# Mutating a nanobody against a bacterial cell wall hydrolase

The target is a bacterial cell wall hydrolase, possibly a single domain of it.

Target sequence: MKVVLILDEFLKIPYNAKRYPRKKRVIDVFKGANCQLFVYEFLRCNGYDIPFDYRSSGLWEDQKFTKRVKSLKPFDILFFNKTSNSYGAHLGIYIGSDKVIHLSRVAGYAAVWGMEEFKKYDRYKYFLGAKRLKQKKV

Starting nanobody, numbered sequentially along the chain: EVQLQASGGGLVQPGGSLRLSCAASGIISRIVLMSWYRQAPGKQREVVATIFKGGPIEYQDSVEGRFTISRDMAKNTVYLQMNSLKPEDTAVYFCNALAQLDAFEEYWGQGTQVTVSS

Folding the sequences together gives this model.
Amino acid sequence: MKVVLILDEFLKIPYNAKRYPRKKRVIDVFKGANCQLFVYEFLRCNGYDIPFDYRSSGLWEDQKFTKRVKSLKPFDILFFNKTSNSYGAHLGIYIGSDKVIHLSRVAGYAAVWGMEEFKKYDRYKYFLGAKRLKQKKV
Amino acid sequence: EVQLQASGGGLVQPGGSLRLSCAASGIISRIVLMSWYRQAPGKQREVVATIFKGGPIEYQDSVEGRFTISRDMAKNTVYLQMNSLKPEDTAVYFCNALAQLDAFEEYWGQGTQVTVSS
């Protein structure tokens, strides 16, 4: 049975590095996810079609399904890393009001952080930028 | 729709205090967090404090220990108690709410001026 998903339910998802995006969709994200799977499943639960399983660098370079953007809107995918390199970048979703929902090993569970909170962690200190799905939300 | 009414600004001397209020009305049951922002002339708007529906609070480093955000559930009002005010706190302060309806929606109140000057 599907009901309207609320932010509070996503905050219960634990970090699990072994659950990541694959060609066959990983079912039941609520059993755990890495940051990438969390982002893709968050978007799917919010009405987006995610027909890819890119790792962070692949998503950063993608021009087919996503575009780079400079001004943030809700559901933009944000990239953070220790360096300016996109390989292994941490992903989050901008939800408005300078807030990002994400799932990290550091937090252990999904969390909403202010944009400035990421700068406090060496592994997230560089904000590489944002990508937006080219599709309209259905 | 959510409407926000901010008030409580004014002129104070350094070291003084002010309390800002932000009354929320409309579909307030869907609000997931409320924040205070400020914008000084010629600068980008910045978040200074946030209170989440469940109770957690975040502060910008420069105001932590001096500012306190709080909520009166009965009045649907969020407050910002600003103590030990400094000239760099001079700005227009805005109340913001983030609601989750079908999507995430931001709502902004009118600005209220805070001026800290001798």

All structures and binding changes here were computed, not measured, and come from a model that predicted each variant's complex and scored its interface.

## Step 1: M34V/L101F/F104I

The nanobody's Met34 (CDR1) and Leu101 (CDR3) had no lasting contact with the target, while Phe104 (CDR3) lay against target Phe42, Pro74, Phe75 and Ile95. The variant was far inferior by the score, and the starting design remained the current lead. The model could not place it reliably. Shrinking Phe104 may have loosened a hydrophobic contact, but the other mutations could equally have been responsible.

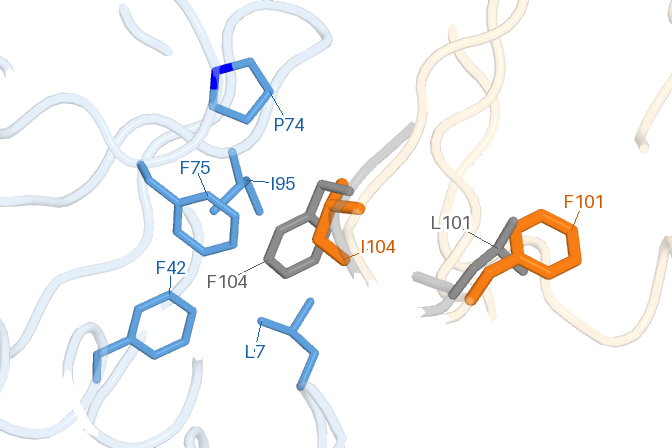
F104I and L101F overlaid on the earlier pose near target Phe42, Pro74, Phe75 and Ile95, with old side chains gray, new ones orange and target residues blue. Only one of the repeated predictions is pictured each time, with dashes for its possible hydrogen bonds; a bond that most other predictions lack is treated as absent in the text.

## Step 2: K53R/G54N

Neither Lys53 nor Gly54, both in CDR2, engaged the target consistently. The modelled interaction got stronger, making this variant the current lead.

Arg53 formed a salt bridge with target Asp8, hydrogen-bonded to the Val3 backbone and rested on Leu5, while Asn54 grazed Leu11. Elsewhere, nanobody Arg30 reached target Leu5, and Gln100 hydrogen-bonded to target Asn46. Arginine keeps lysine's charge but offers more hydrogen-bond donors, which plausibly let it hold both an acid and a backbone carbonyl, though it was not tested alone.

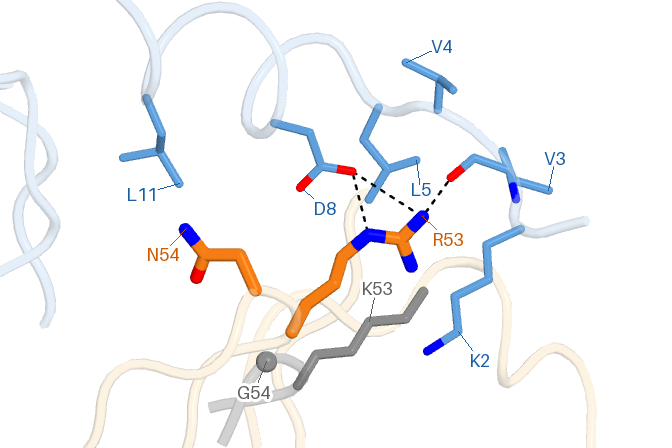
K53R and G54N beside target Val3, Leu5, Asp8 and Leu11.

## Step 3: D102H/F104I

In CDR3, the backbone of Asp102 hydrogen-bonded to target Lys137, and Phe104 touched target Leu7, Phe42, Pro74, Phe75 and Ile95. By the score, the pair was far inferior and was dropped. No dependable pose emerged. A backbone bond need not depend on the side chain, so suspicion fell on F104I, at least in this sequence background.

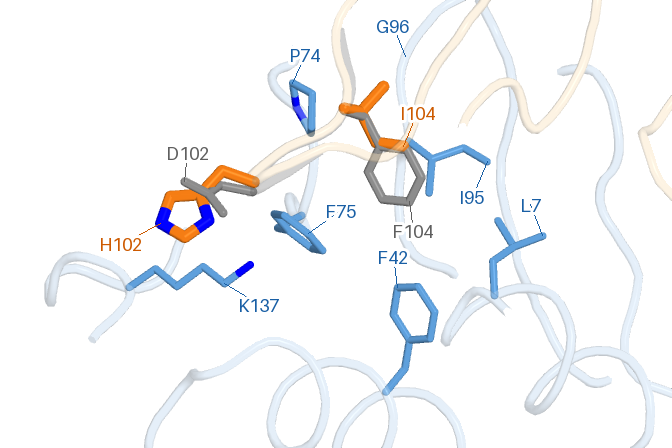
F104I and D102H superposed on the earlier pose, with target Phe75, Ile95 and Lys137.

## Step 4: S29N/L33Y

Both positions lie in CDR1, where Ser29 sat against target Val3 and Leu33 against target Lys99. The modelled interaction became much weaker, and the current lead stood. The binding mode was uncertain. Leucine suits the hydrocarbon stem of a lysine, and tyrosine may have been too bulky there, although Asn29 also added size.

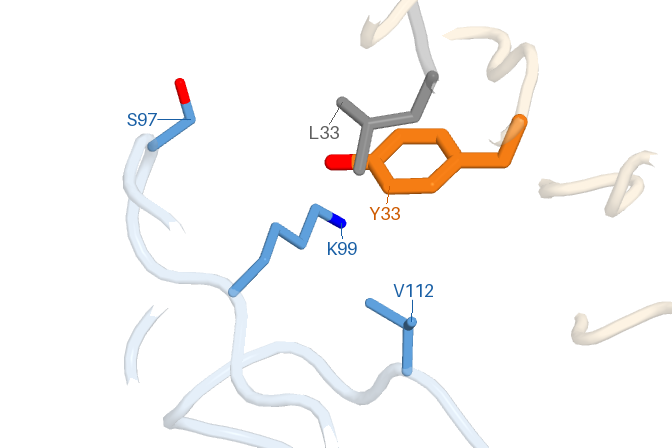
L33Y near target Ser97, Lys99 and Val112.

## Step 5: L98I/E106L

In CDR3, Leu98 covered target Ile95, Gly96 and Ser97, and Glu106 hydrogen-bonded to both the side chain and backbone of that serine. This variant proved far inferior by the score and was set aside. It had no convincing placement. Leucine cannot make glutamate's hydrogen bonds, and isoleucine branches closer to the backbone than leucine, so either mutation could have disturbed the fit around target Ser97.

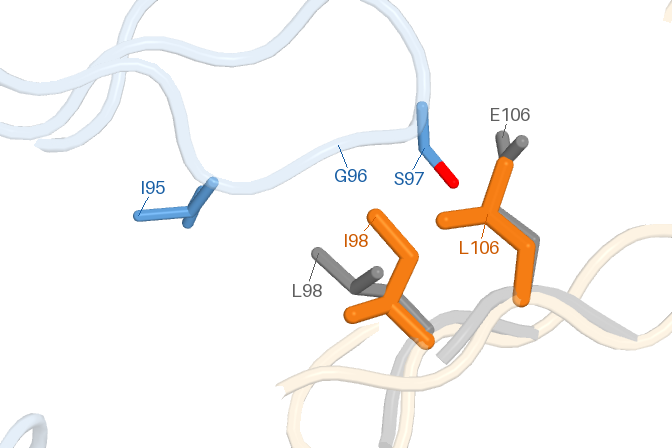
E106L and L98I laid over the earlier pose at target Ile95, Gly96 and Ser97.

## Step 6: S29Y/L33F

Aromatic residues replaced Ser29 and Leu33, the nanobody's contacts with target Val3 and Lys99. The result was a much weaker modelled interaction, and neither mutation was kept. Again the pose was unresolved. Together with step 4, this suggested limited room at one or both positions, without showing which.

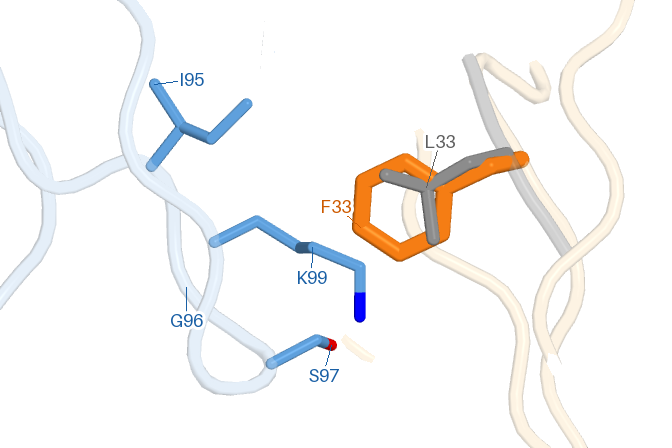
L33F beside target Ile95, Gly96, Ser97 and Lys99.

## Step 7: R53Q/A103F

Arg53 linked target Val3, Leu5 and Asp8, whereas Ala103 in CDR3 only brushed target Phe75. The score put the variant far below the current lead, which was retained. The model settled on no reliable arrangement. Neutral glutamine cannot form a salt bridge with target Asp8, a likely cost, and the large ring at 103 may have added crowding.

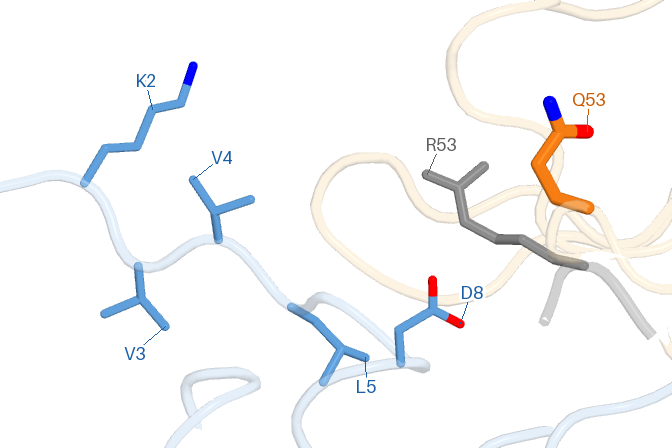
R53Q with target Val3, Leu5 and Asp8.

## Step 8: V32I/N96Q/D102H

Val32 in CDR1 made only glancing contact with target Leu5 and Leu7. In CDR3, Asn96 hydrogen-bonded to target Ser97, and the Asp102 backbone to target Lys137. The combination was superior by the score and became the current lead.

Ile32 now rested on target Leu7, while Gln96 and His102 preserved their predecessors' hydrogen bonds. Isoleucine's extra carbon may have improved the hydrophobic fit, though no mutation was isolated. The gain came even though nanobody Tyr37 lost its bond to the target's Ser97 backbone and Phe104 parted from target Leu7 and Phe42.

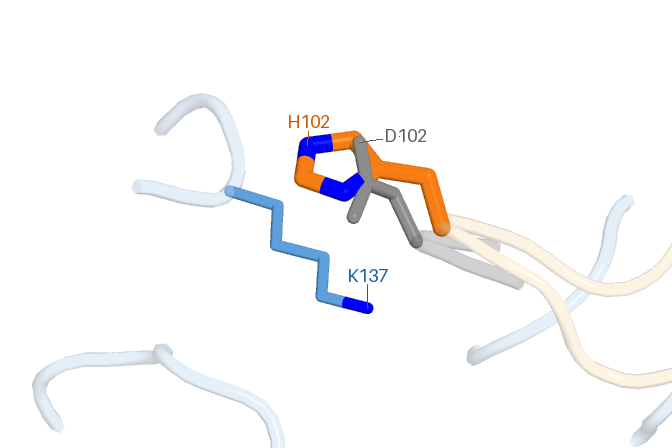
D102H next to target Lys137.

## Step 9: F52I/F104I

Phe52 in CDR2 leaned on target Lys99 and Val112, and Phe104 on target Pro74, Phe75 and Ile95. The modelled interaction weakened sharply, so the current lead was unchanged. With no trustworthy pose, the cause was unclear. Both mutations reduced side-chain volume, which this particular background may not have accommodated.

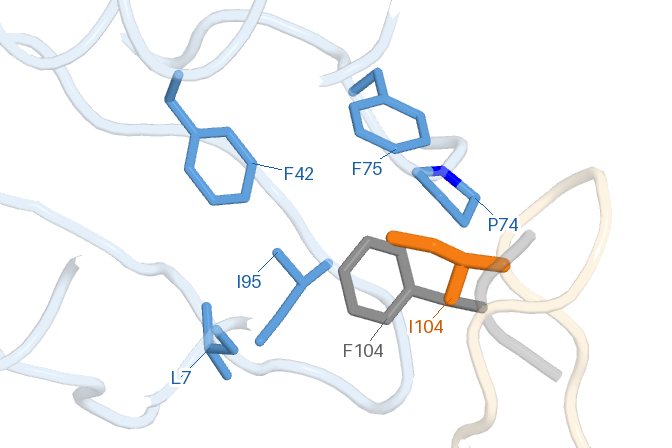
F104I among target Leu7, Phe42, Pro74, Phe75 and Ile95.

## Step 10: F52I/I57T/Q96N/A103N

Phe52 touched target Lys99 and Val112, and Gln96 hydrogen-bonded to target Ser97. Ile57 (CDR2) and Ala103 had no persistent partners. Together the mutations strengthened the modelled interaction, and all were carried forward.

Ile52 kept only the contact with target Val112, so a ring was not essential there. The restored Asn96 still bonded to target Ser97, Asn103 skimmed target Phe75 and Lys137, and Thr57 stayed clear. Nanobody Tyr37 regained its bond to the Ser97 backbone as Glu106 lost its own, while Asn54 and His102 settled against target Leu11 and Lys137. The benefit may have come from these scattered adjustments.

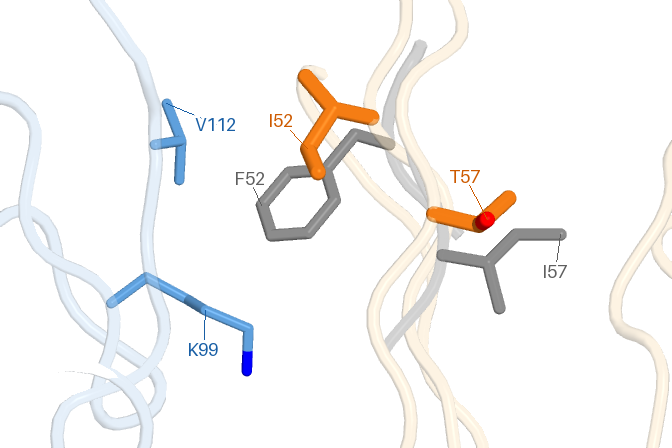
F52I and I57T, with target Lys99 and Val112.

## Step 11: P56N/F104I

Pro56 in CDR2 had no regular target contact, and Phe104 lay against target Phe42, Pro74, Phe75 and Ile95. The score judged this variant superior, and it took over as the current lead.

Ile104 held the same patch except for Phe42, and Asn56 found no partner. Nanobody Arg53 gained contact with target Leu7, and Glu58 with target Trp113, while His102 and Glu106 packed less closely against target Lys137 and Ser97. Removing proline may have let CDR2 adjust. F104I had appeared in three much poorer variants, so its effect apparently depended on the accompanying residues.

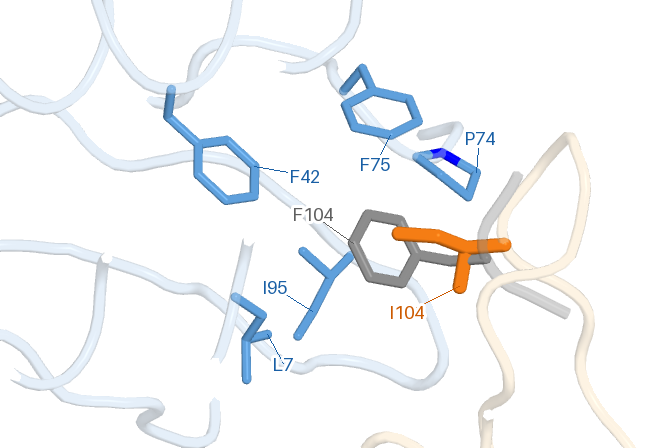
F104I facing target Phe42, Pro74, Phe75 and Ile95.

## Step 12: R30S/R53Q/N54D/L98V

Arg30 in CDR1 lightly touched target Val3 and Leu5. Arg53 spanned target Val3, Leu5, Leu7 and Asp8, Asn54 met Leu11, and Leu98 covered Ile95 through Ser97. The variant was far inferior by the score and was discarded. Its position on the target was undetermined. Removing arginine and adding an acid near target Asp8 probably spoiled the charge match, and valine shortened the reach at 98.

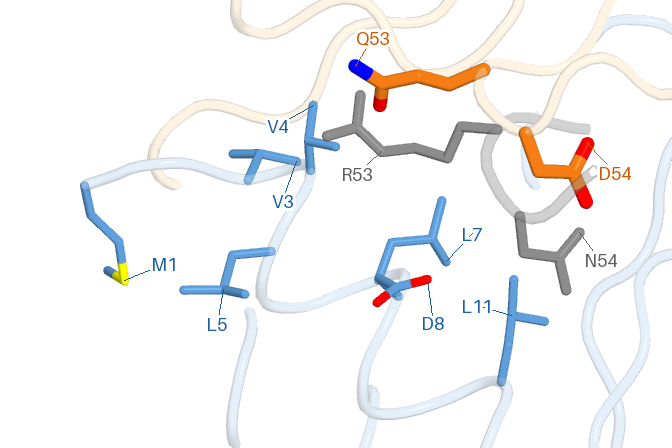
R53Q and N54D near target Val3, Leu5, Asp8 and Leu11.

## Step 13: R53H/N54S/H102Y

Arg53 held its salt bridge to target Asp8 and the surrounding contacts, Asn54 rested on target Leu11, and His102 just reached target Lys137. The modelled interaction was much weaker, leaving the current lead in place.

His53 hydrogen-bonded to target Asp8 but lost the salt bridge and the contacts with Val3, Leu5 and Leu7. Ser54 let go of target Leu11, and Ser29 of target Val3. Tyr102 packed against and hydrogen-bonded to target Lys137, and Thr50 bonded to target Lys99. These gains apparently could not offset the losses along the target's N-terminal stretch.

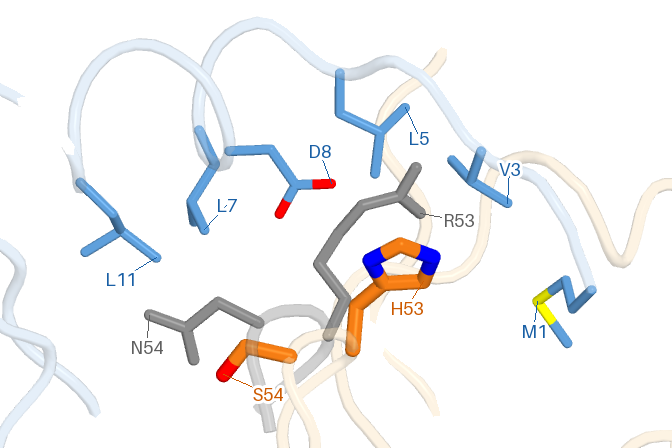
R53H and N54S alongside target Val3, Leu5, Leu7, Asp8 and Leu11.

## Step 14: I52L/N56D/H102D/N103Y

Ile52 contacted target Val112, and His102 grazed target Lys137. Asn56 and Asn103 had no stable partners. A large drop in the score marked the variant as inferior, and it was not pursued. No reliable pose was found, and the old contacts offered little explanation. Asp102 had been present in earlier leads, while Tyr103 echoed the aromatic substitution of step 7, hinting that bulk there was unwelcome.

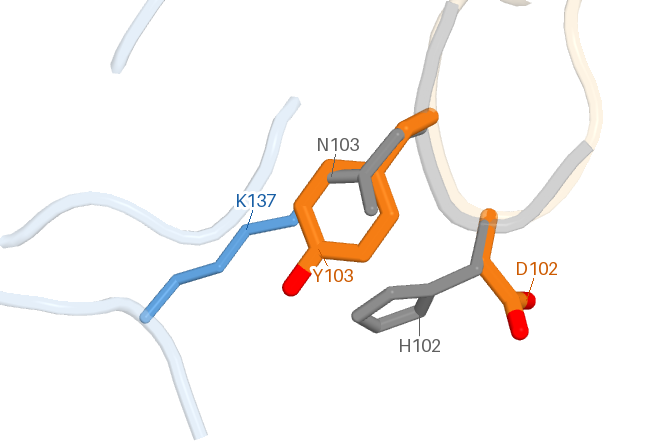
N103Y and H102D mapped onto the earlier pose by target Lys137.

## Step 15: R53D/N96R

Arg53 paired with target Asp8 and touched Val3, Leu5 and Leu7, while Asn96 was only marginally in contact with target Ser97. The modelled interaction got far weaker, and the current lead stayed. The model could not orient the variant with confidence. Asp53 would face a like charge at target Asp8, making repulsion a likely cause, although Arg96 might also have crowded target Ser97.

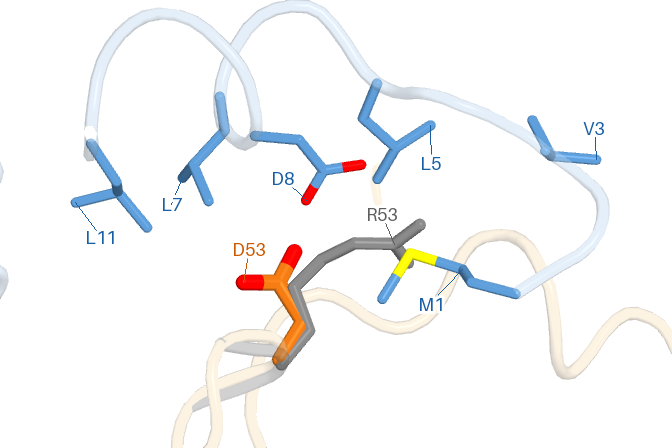
R53D overlaid on the earlier pose near target Val3, Leu5, Leu7 and Asp8.

## Step 16: S29M/I32F/N96Q/E106H

Ser29 and Ile32 rested on target Val3 and Leu7, respectively. Asn96 brushed target Ser97, to which Glu106 hydrogen-bonded. By the score this set was far inferior, and it was rejected.

The nanobody adopted a different pose. Phe32 touched target Leu7, Glu9 and Phe30, while His106 bonded to the backbone of target Arg44 and Cys45 and lay against Gly47. Met29 and Gln96 had no consistent contacts. Larger CDR1 residues and the loss of Glu106 may have undermined the original arrangement.

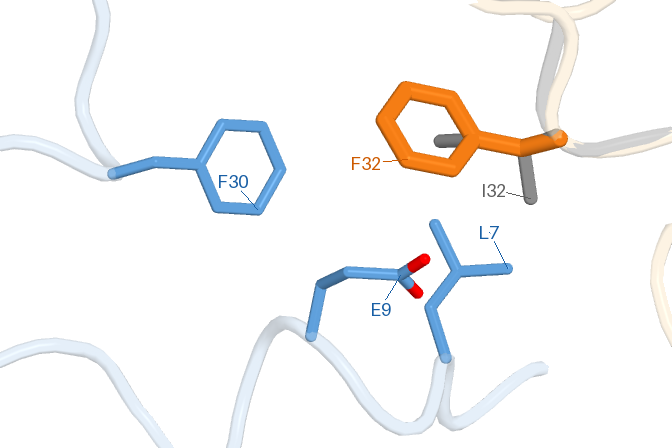
I32F with target Leu7, Glu9 and Phe30, the old nanobody superposed on the new pose.

## Step 17: R53Q/L98V/H102K/I104F

Arg53 engaged target Val3, Leu5, Leu7 and Asp8, and Leu98 covered target Ile95 through Ser97. His102 skimmed target Lys137, and Ile104 sat on target Pro74, Phe75 and Ile95. The modelled interaction weakened greatly, so the current lead was kept. No credible pose resulted. Phe104 had served in earlier leads, making R53Q and L98V, shared with step 12, likelier causes. Lys102 could also have repelled target Lys137.

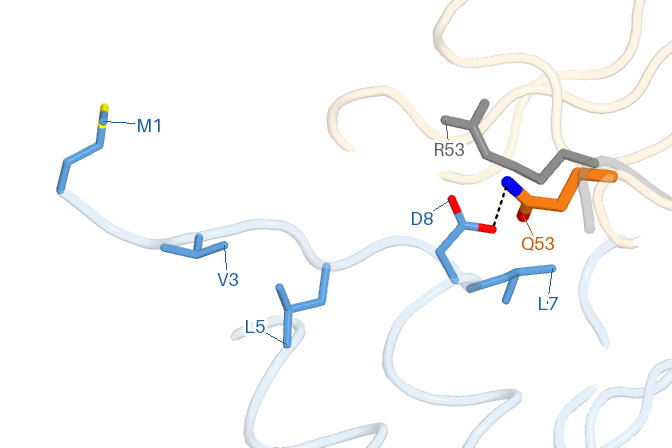
R53Q beside target Val3, Leu5, Leu7 and Asp8.

## The final design

The best design came from step 11 and carried V32I/F52I/K53R/G54N/P56N/I57T/D102H/A103N/F104I. It was far superior to the starting nanobody by the score, and its interface was predicted with confidence.

Final sequence: EVQLQASGGGLVQPGGSLRLSCAASGIISRIILMSWYRQAPGKQREVVATIIRNGNTEYQDSVEGRFTISRDMAKNTVYLQMNSLKPEDTAVYFCNALAQLHNIEEYWGQGTQVTVSS

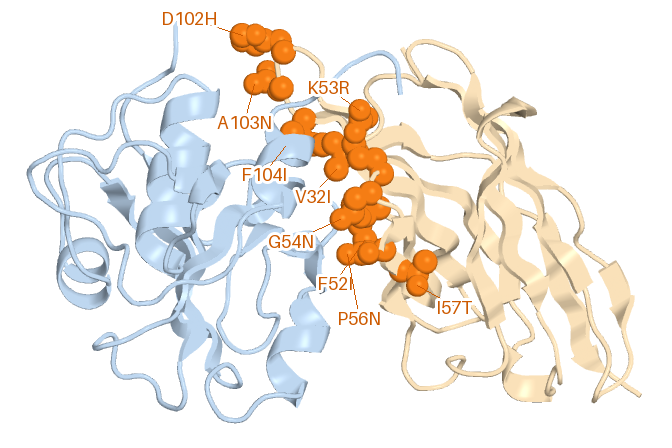
The whole final complex, with the target pale blue, the nanobody pale orange and side chains that differ from the start as orange spheres.

## What this target wants from a binder

The predictions favor arginine at nanobody position 53, where a long, positive side chain can pair with target Asp8, bond to the Val3 backbone and lie across Leu5 and Leu7. Nearby, they favor a small Ser29 against target Val3, Ile32 against Leu7 and Asn54 against Leu11.

Medium aliphatic side chains suit the rest of the packing: Leu33 on target Lys99, Ile52 on Val112, Leu98 on Ile95 through Ser97, and Ile104 on Pro74, Phe75 and Ile95. Phenylalanine also served at 52 and 104, and the value of isoleucine there depended on context.

Polar residues complete the predicted interface. Nanobody Tyr37 and Glu106 hydrogen-bond to target Ser97, Gln100 bonds to Asn46, Thr50 rests on Lys99, and Asp61 pairs with Lys120. Nanobody Glu58 contacts target Trp113 and the Gly114 backbone, despite sitting near the like charge of Glu117.

The predictions argue against glutamine, histidine or aspartate at 53, larger residues at 29, aromatic rings at 32, 33 or 103, beta-branched residues at 98, and replacing Glu106. Because mutations were always made in groups, these cautions rest on combinations, and no single substitution can be assigned the blame.